The target is the flagellar protein FlgN from Clostridia.

Target sequence: MHKLRELAEVLKQELAIYKEILAIAEKKTDVLIKGDIRQLDEIVKKEEKLILNIGKQEDMRYEILMDLEKTSGIDASSYTLSEVIQSLKITHDYGLSDIQKETIEILTKLEKVNDQNSNLLRKSIESLNSTVKLITSSLENETGTYTSKDKKDKETKSLLDYKV

Starting minibinder: DPRDIGRSFFRSFARNFSLQLQHILLARKVERIIDGDGGDSEEEEEEDEEEMERFLKRVESVLGRRSVARL

The two are predicted to dock like this:
């Protein structure tokens, strides 16, 4: 069925994108240690483009799985890749099993590197916050002006819900 | 569970991405204060926060796709 070949091509493209993201994540560790903000800006833009391309590939994957569901009667869109392969009882998987294995390996490495980089970022953010508070307090004392009002408009809201 | 590696990755990516945006915002704020542009810093800070929100919303749109987690 041509749909399985299309699925393999989409997943291969996703794997290539994950590898690019991993390379960037590994470079980010050194950039964070050096404190090179301009390179961090460049990295953010590259990461955004890459993750949006993943979203595009996931849309294509979803469409392929919906087509498989219509022709096979199997709930393919809820299945893992292994379940799709087993449910369709295919003899030629177009490399899907190898792509799955390598993708899991890359994503596992990515999660570890991302966690390490997140820890570095938290420490850097704490340091920068302390610097801002120190400088702001010095400026307020020098001018004799007190600007502590209106903290509700700037209430701290986590951009991400995370657990330590 | 191997099925969760995709969700785990996207959660870790989004957290890292958000922290990186916060870091850049704060670094720009410190730079503005040190350079002596403190008089306009509230307007520039608001512009930076809006830029950060747009970046994060675009990335979060990928996380809302239900098929992303299934490997």
């Amino acid at each position: 069925m041509h749909k399985l070949r299309e699925l393999a091509e989409v997943l291969k493209q996703e794997l290539a994108i994950y590898k690019e993201i991993l390379a960037i994540a590994e470079k980010k560790t050194d950039v964070l240690i050096k404190g090179d903000i301009r390179q961090l800006d460049e990295i953010v833009k590259k990461e955004e483009k890459l993750i949006l391309n993943i979203g595009k590939q996931e849309d294509m994957r979803y469409e392929i799985l919906m087509d498989l569901e219509k022709t096979s009667g199997i709930d393919a869109s809820s299945y893992t890749l292994s379940e799709v392969i087993q449910s369709l009882k295919i003899t030629h998987d177009y490399g899907l099993s190898d792509i799955q294995k390598e993708t899991i390996e890359i994503l596992t490495k990515l999660e570890k590197v991302n966690d390490q980089n997140s820890n570095l970022l938290r420490k850097s953010i704490e340091s920068l916050n302390s610097t801002v508070k120190l400088i702001t307090s010095s400026l307020e004392n020098e001018t004799g002006t007190y600007t502590s009002k209106d903290k509700k408009d700037k209430e701290t809201k986590s951009l991400l819900d995370y657990k330590v | 569970d191997p099925r969760d590696i995709g969700r785990s990755f996207f959660r870790s990516f989004a957290r890292n991405f958000s922290l990186q945006l916060q870091h850049i915002l704060l670094a720009r704020k410190v730079e503005r204060i040190i350079d002596g542009d403190g008089g306009d810093s509230e307007e520039e800070e608001e512009e930076d926060e809006e830029e950060m929100e747009r970046f994060l919303k675009r990335v979060e749109s990928v996380l809302g796709r239900r098929s992303v987690a299934r490997l």

All structures and outcomes here are computed predictions, and none has been measured.

## Design 1

With P2N, the binder's predicted association with the target seems to hold. Position 2 is in the binder's N-terminal loop, where neither proline nor asparagine makes a lasting contact. The starting sequence remains the incumbent.

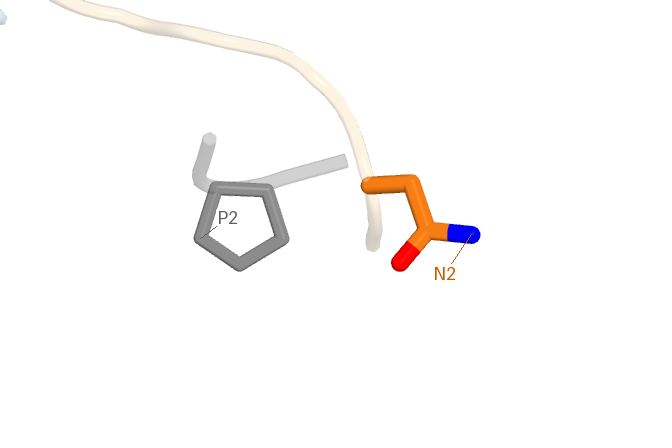
P2N, with the old binder overlaid on the new pose and no target residue near enough to draw (close-ups show old side chains in gray, new in orange and target residues in blue). Only one of the repeated predictions is pictured each time, with dashes for its possible hydrogen bonds; some don't hold up in repeat predictions, and the text doesn't count them.

## Design 2

Here's the takeaway for R65S: modelled binding holds steady. Arg65, in the binder's C-terminal loop, lies against target Gly55 and forms a salt bridge with Asp59. Serine only grazes the target, so the bridge appears dispensable. The edit is not kept.

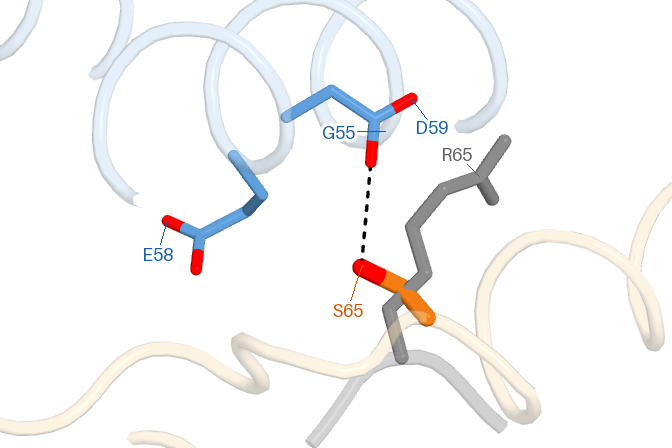
R65S beside target Gly55, Glu58 and Asp59.

## Design 3

For F55S, predicted binding to the target is higher. On binder helix 2, Phe55 rests against target Glu48, whereas Ser55 hydrogen-bonds to it. A hydroxyl probably suits that carboxylate better than an aromatic ring does. Binder Gln20 also gains a hydrogen bond to target Glu47, though it loses one to the Leu40 backbone. This becomes the incumbent.

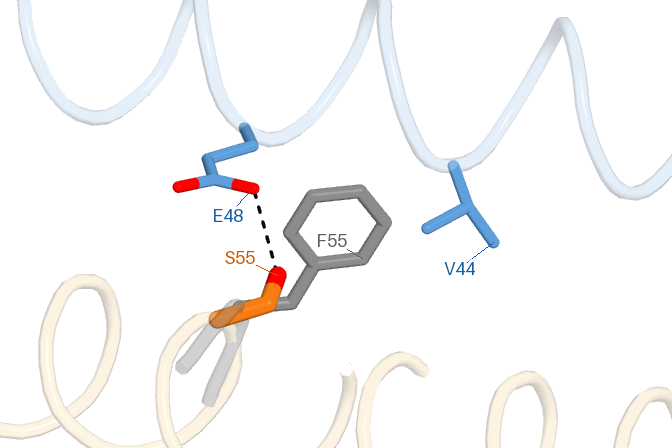
F55S with target Val44 and Glu48.

## Design 4

With S8I+L19M+Q22E+E60D, the modelled association seems unchanged. On binder helix 1, Ile8 gives up serine's hydrogen bond to target Glu111. Met19 keeps leucine's contacts with target Leu121, Arg122 and Ile125 but loses Ser118, and Glu22 settles against Ile125. Binder position 60 stays clear of the target. Small gains and losses may cancel, and the incumbent stands.

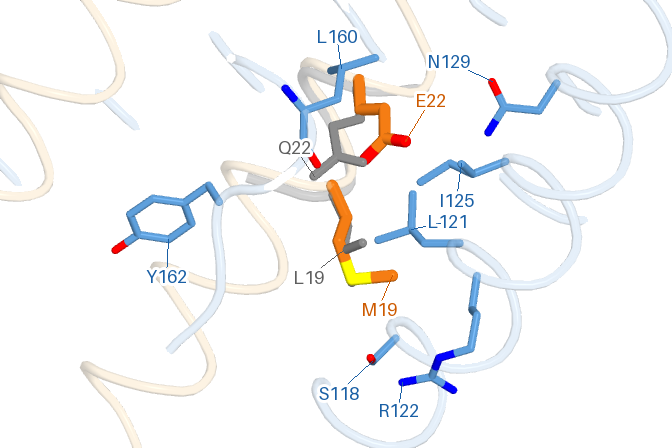
L19M+Q22E near target Ser118, Leu121, Arg122 and Ile125.

## Design 5

The takeaway for I24L is that predicted binding holds steady. Leucine on binder helix 1 still meets target Leu40, Asp41 and Val44, though not Ile37. Either aliphatic shape seems to serve on this largely hydrophobic patch. Ile24 stays.

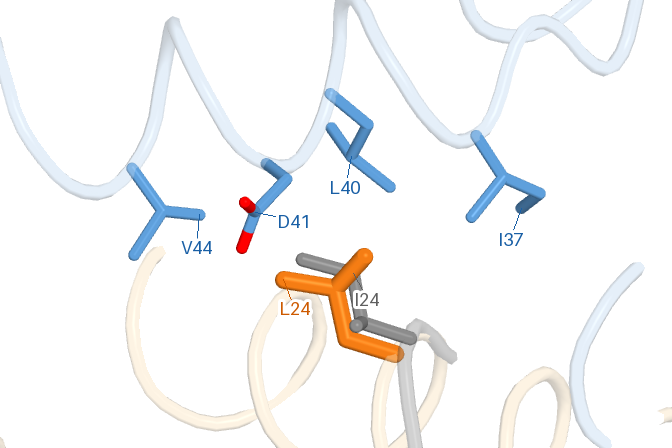
I24L facing target Ile37, Leu40, Asp41 and Val44.

## Design 6

For G6V+F13Q+R15E+K29R, computed binding is higher. All four edits are on binder helix 1. Val6 fills out glycine's faint contact with target Leu107. Gln13 gives up the ring's contacts with target Ile21 and Glu47, keeps Ile51 and adds a hydrogen bond to Asn114. Arg29 only brushes target Val132, where lysine sat more closely.

Binder Arg15 pairs with target Asp115 but sits near the positive Arg122. Glu15 bridges to Arg122 instead, turning a likely repulsion into an attraction. That is a plausible source of the gain, but no edit is isolated. All four enter the new incumbent.

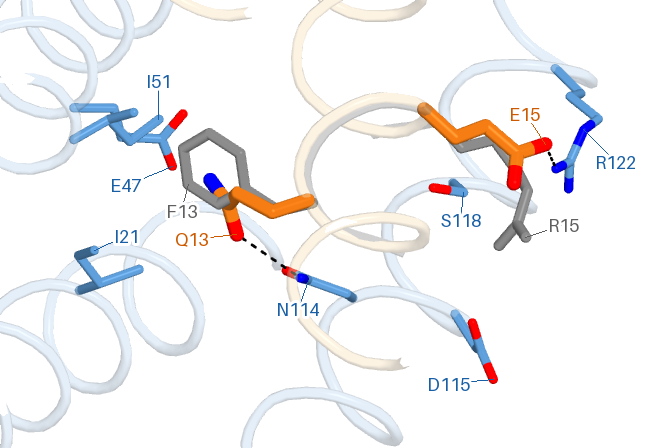
F13Q+R15E among target Ile21, Glu47, Ile51, Asn114, Asp115 and Arg122.

## Design 7

With R65S, now on the updated incumbent, the predicted association again seems to hold. The binder loop loses its salt bridge to target Asp59 and a hydrogen bond to the Gly55 backbone. Perhaps water competes well for these partners, leaving the arginine little net benefit. The edit is set aside.

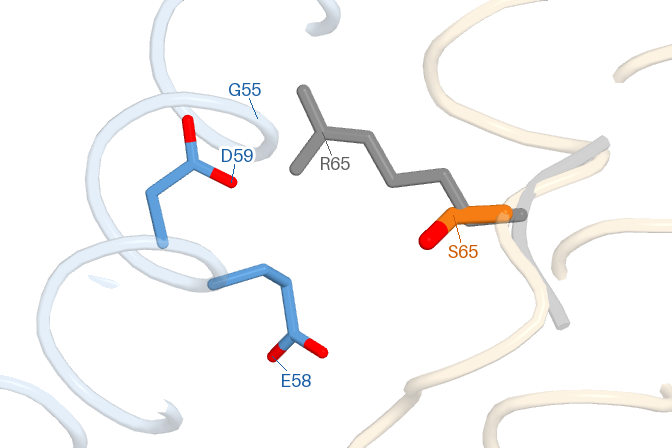
R65S near target Gly55, Glu58 and Asp59.

## Design 8

Here's the takeaway for R3T+V6I+N16Q+Q20Y: predicted binding deteriorates. In the binder's N-terminal loop, Thr3 loses arginine's contact with target Thr80, and on helix 1, Ile6 meets Glu58 instead of Leu107. Gln16 keeps a hydrogen bond to target Ser118 but loses the one to Lys28. Tyr20 adds contact with target Leu32 yet forfeits glutamine's bonds to Lys28 and Glu47.

Binder Ser8 and Ser12 lose their hydrogen bonds too. Disruption of this polar network may explain the decline, though the blame cannot be divided. The incumbent stays.

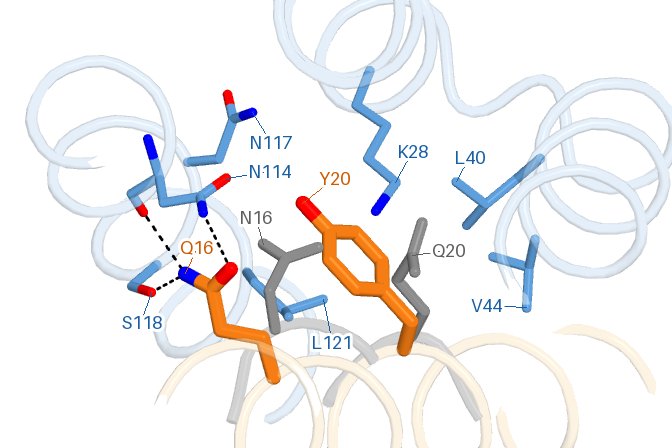
N16Q+Q20Y with target Lys28, Leu40, Val44, Asn114, Ser118 and Leu121.

## Design 9

For S67N, modelled binding is steady. Ser67, in the binder's C-terminal loop, skims target Glu58, Arg61 and Tyr62. Asparagine leans more fully on Tyr62, to no evident benefit, and is not adopted.

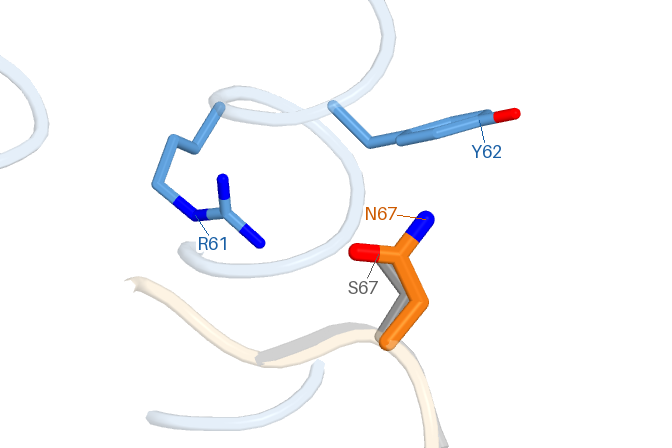
S67N next to target Arg61 and Tyr62.

## Design 10

With E15D+R28H+V59L+V62L, the predicted association seems to deteriorate sharply. On binder helix 1, the shorter Asp15 loses the bridge to target Arg122, and His28 replaces a salt bridge to Asp41 with a hydrogen bond. On helix 2, Leu59 keeps target Ile51 but loses Glu48, while Leu62 keeps Ile51 and Gly55 but loses Leu52 and Ile54.

The larger leucines thus reach less of the target, suggesting that valine fits better. Lost charge pairing could matter just as much. None of these edits is kept.

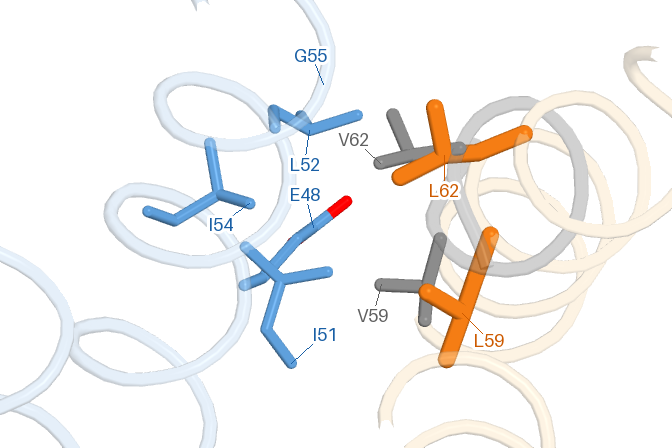
V59L+V62L against target Glu48, Ile51, Leu52, Ile54 and Gly55.

## Design 11

The takeaway for F17N+Q22L+V62W+L71S is that modelled binding deteriorates severely. On binder helix 1, Phe17 covers target Val44, Glu47 and Glu48, a surface that Asn17 largely abandons, while Leu22 gains contact with Ile125. On helix 2, Trp62 loses target Leu52 and Ile54, as leucine did. At the binder's C-terminus, Ser71 gives up leucine's contacts with target Thr103 and Ile104 and its backbone bond to Gln100.

Losing hydrophobic contact at several sites probably explains the large drop. The incumbent is unchanged.

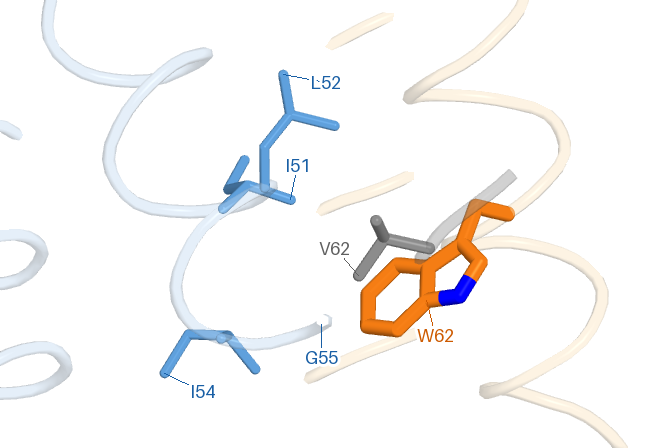
V62W beside target Ile51, Leu52, Ile54 and Gly55.

## Design 12

For Q22E alone, predicted binding is steady. Glutamate on binder helix 1 sits closer to target Ile125 than glutamine does, but its charge finds no partner. Gln22 is retained.

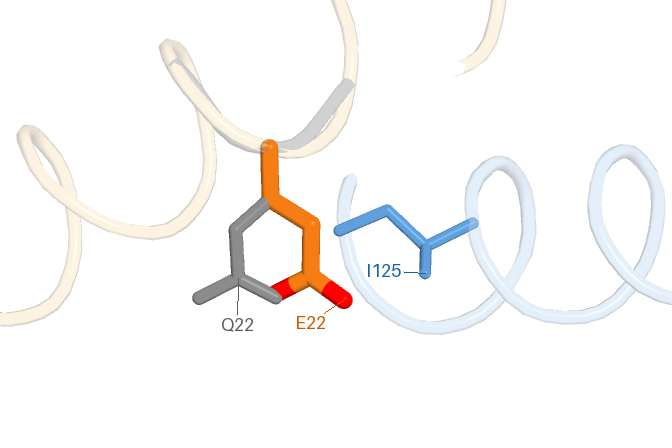
Q22E with target Ile125.

## Design 13

With R70L, the computed association seems to hold. Near the binder's C-terminus, leucine trades arginine's hydrogen bond to the target Ser78 backbone for contact along Ser78, Tyr79 and Thr80. The main-chain bond to target Leu81 survives, which may explain why such different side chains both serve. The incumbent keeps Arg70.

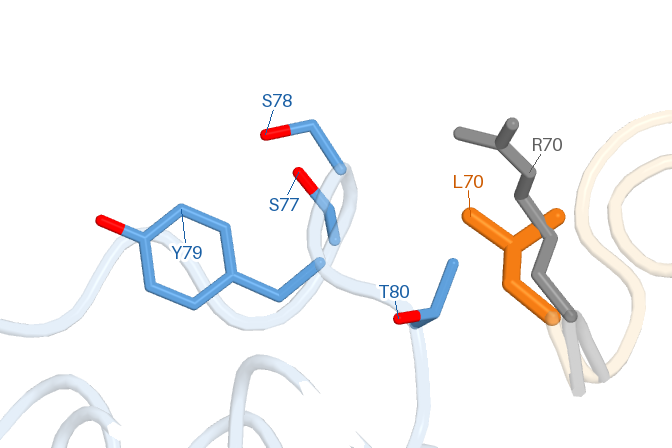
R70L along target Ser77, Ser78, Tyr79 and Thr80.

## Design 14

Here's the takeaway for V6G+L26V+I34R+S67P: predicted binding holds steady. On binder helix 1, Gly6 and Arg34 loosen contact with target Leu107 and Ile135, respectively. Val26 keeps Leu128 but loses Ile125 and Asn129. Pro67, in the binder loop, only grazes the target, but its neighbor Val68 gains contacts with target Arg61, Tyr62 and Leu65. These may offset the losses, or the lost contacts may matter little. The incumbent stands.

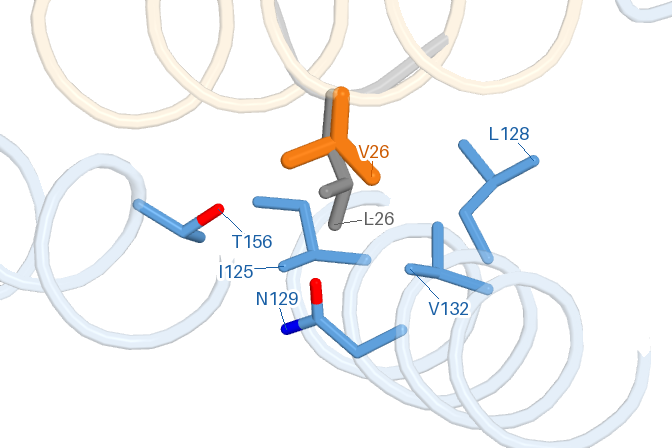
L26V near target Ile125, Leu128, Asn129 and Val132.

## Design 15

For I5V, expected binding is steady. Early in binder helix 1, the smaller valine still reaches target Leu107, so isoleucine's extra carbon appears unnecessary. The edit is not carried forward.

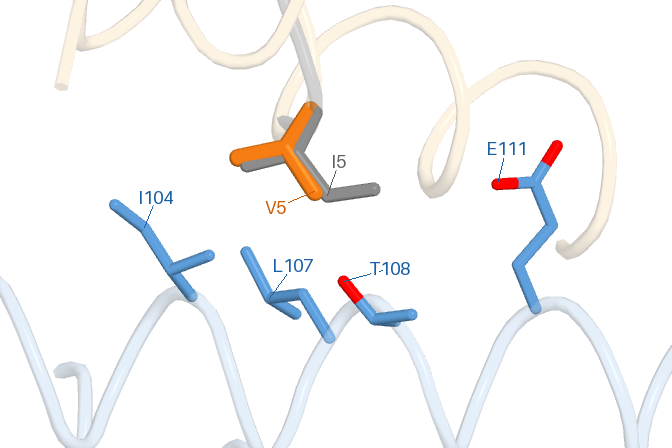
I5V facing target Ile104, Leu107, Thr108 and Glu111.

## Design 16

With I24W+D37E+V68A+L71E, the predicted association seems to deteriorate. On binder helix 1, Trp24 hydrogen-bonds to target Asp41 but leaves the hydrophobic Ile37 and Leu40. In the binder's loops, position 37 makes no contact either way, Ala68 loses a faint one, and Glu71 lets go of target Gln100, Thr103 and Ile104.

The pose shifts, and binder Gln20 loses its bond to target Glu47. Bulk at 24 and charge at 71 are both plausible causes. The incumbent stays.

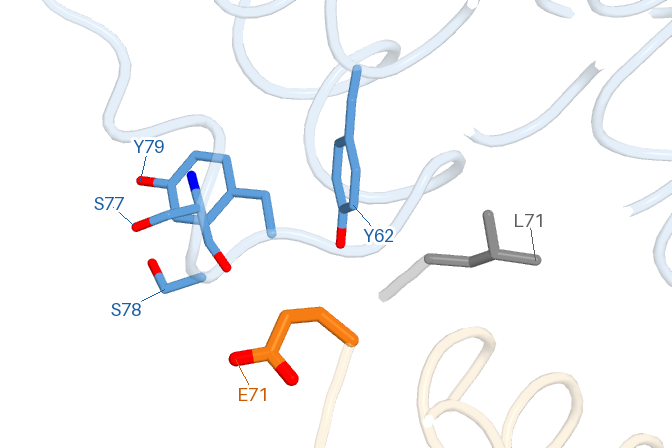
L71E near target Tyr62, Ser77, Ser78 and Tyr79, with the old binder overlaid on the new pose.

## Design 17

The takeaway for Q13W+Q22F+G38D+S67Y is that modelled binding deteriorates. On binder helix 1, Trp13 lies against target Glu47 and Ile51 but lacks glutamine's hydrogen bond to Asn114, while Phe22 meets Ile125. Binder Asp38, on helix 2, and Tyr67, in the loop, make no lasting contact. The result fits a preference for a polar residue at 13, without isolating it. The edits are dropped.

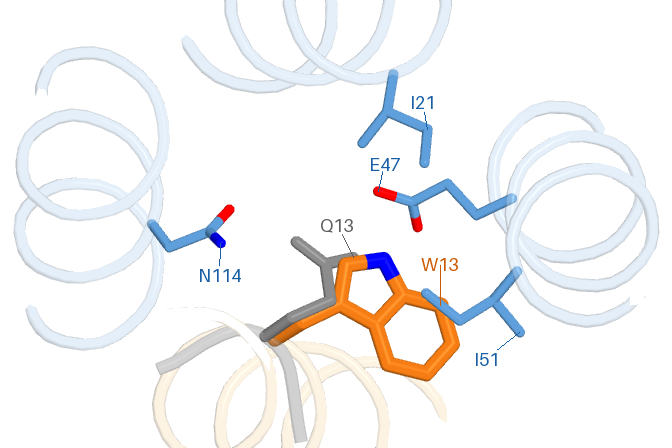
Q13W among target Ile21, Glu47, Ile51 and Asn114.

## The overall best

Design 6 is the best predicted binder, carrying G6V+F13Q+R15E+K29R+F55S relative to the start.

Final sequence: DPRDIVRSFFRSQAENFSLQLQHILLARRVERIIDGDGGDSEEEEEEDEEEMERSLKRVESVLGRRSVARL

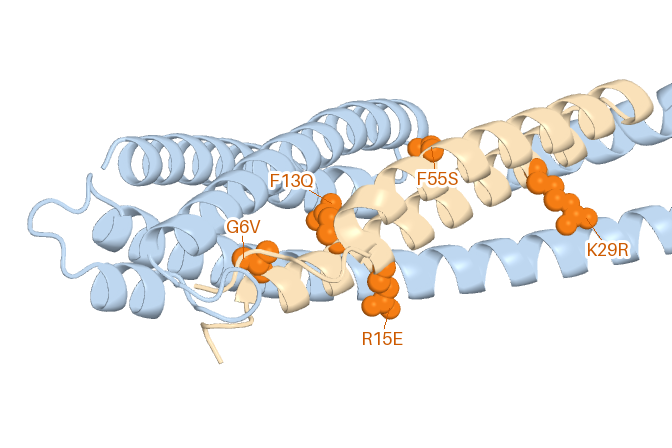
The final complex, with the target in pale blue, the binder in pale orange and side chains that differ from the start as orange spheres.

## What this target wants

The predictions favor a long binder helix that combines hydrophobic contact with well-placed polar groups. Its nonpolar side chains include Phe9 against target Tyr18, Ile21, Leu107 and Leu110, Phe17 over Val44, Leu19 against Leu121 and Ile125, and a medium aliphatic residue at 24 by Leu40. Beyond that helix, the models favor compact valines at binder 59 and 62 around target Ile51, and Leu71 against Ile104.

The favored polar pairings put binder Gln13 at target Asn114, Asn16 and Gln20 at Lys28, Glu15 at Arg122, Arg28 at Asp41, and Ser55 at Glu48. Only the serine's predicted benefit is shown by a single edit. Binder positions 2, 5, 22, 65, 67 and 70 tolerate the single edits tried.

The predictions argue against large aromatics at binder 13, 20 and 24, larger residues at 59 and 62, a shorter acid at 15, and polar replacements for Phe17 or Leu71. Each of these warnings comes from combined edits, so treat it as a likely risk rather than an established cause.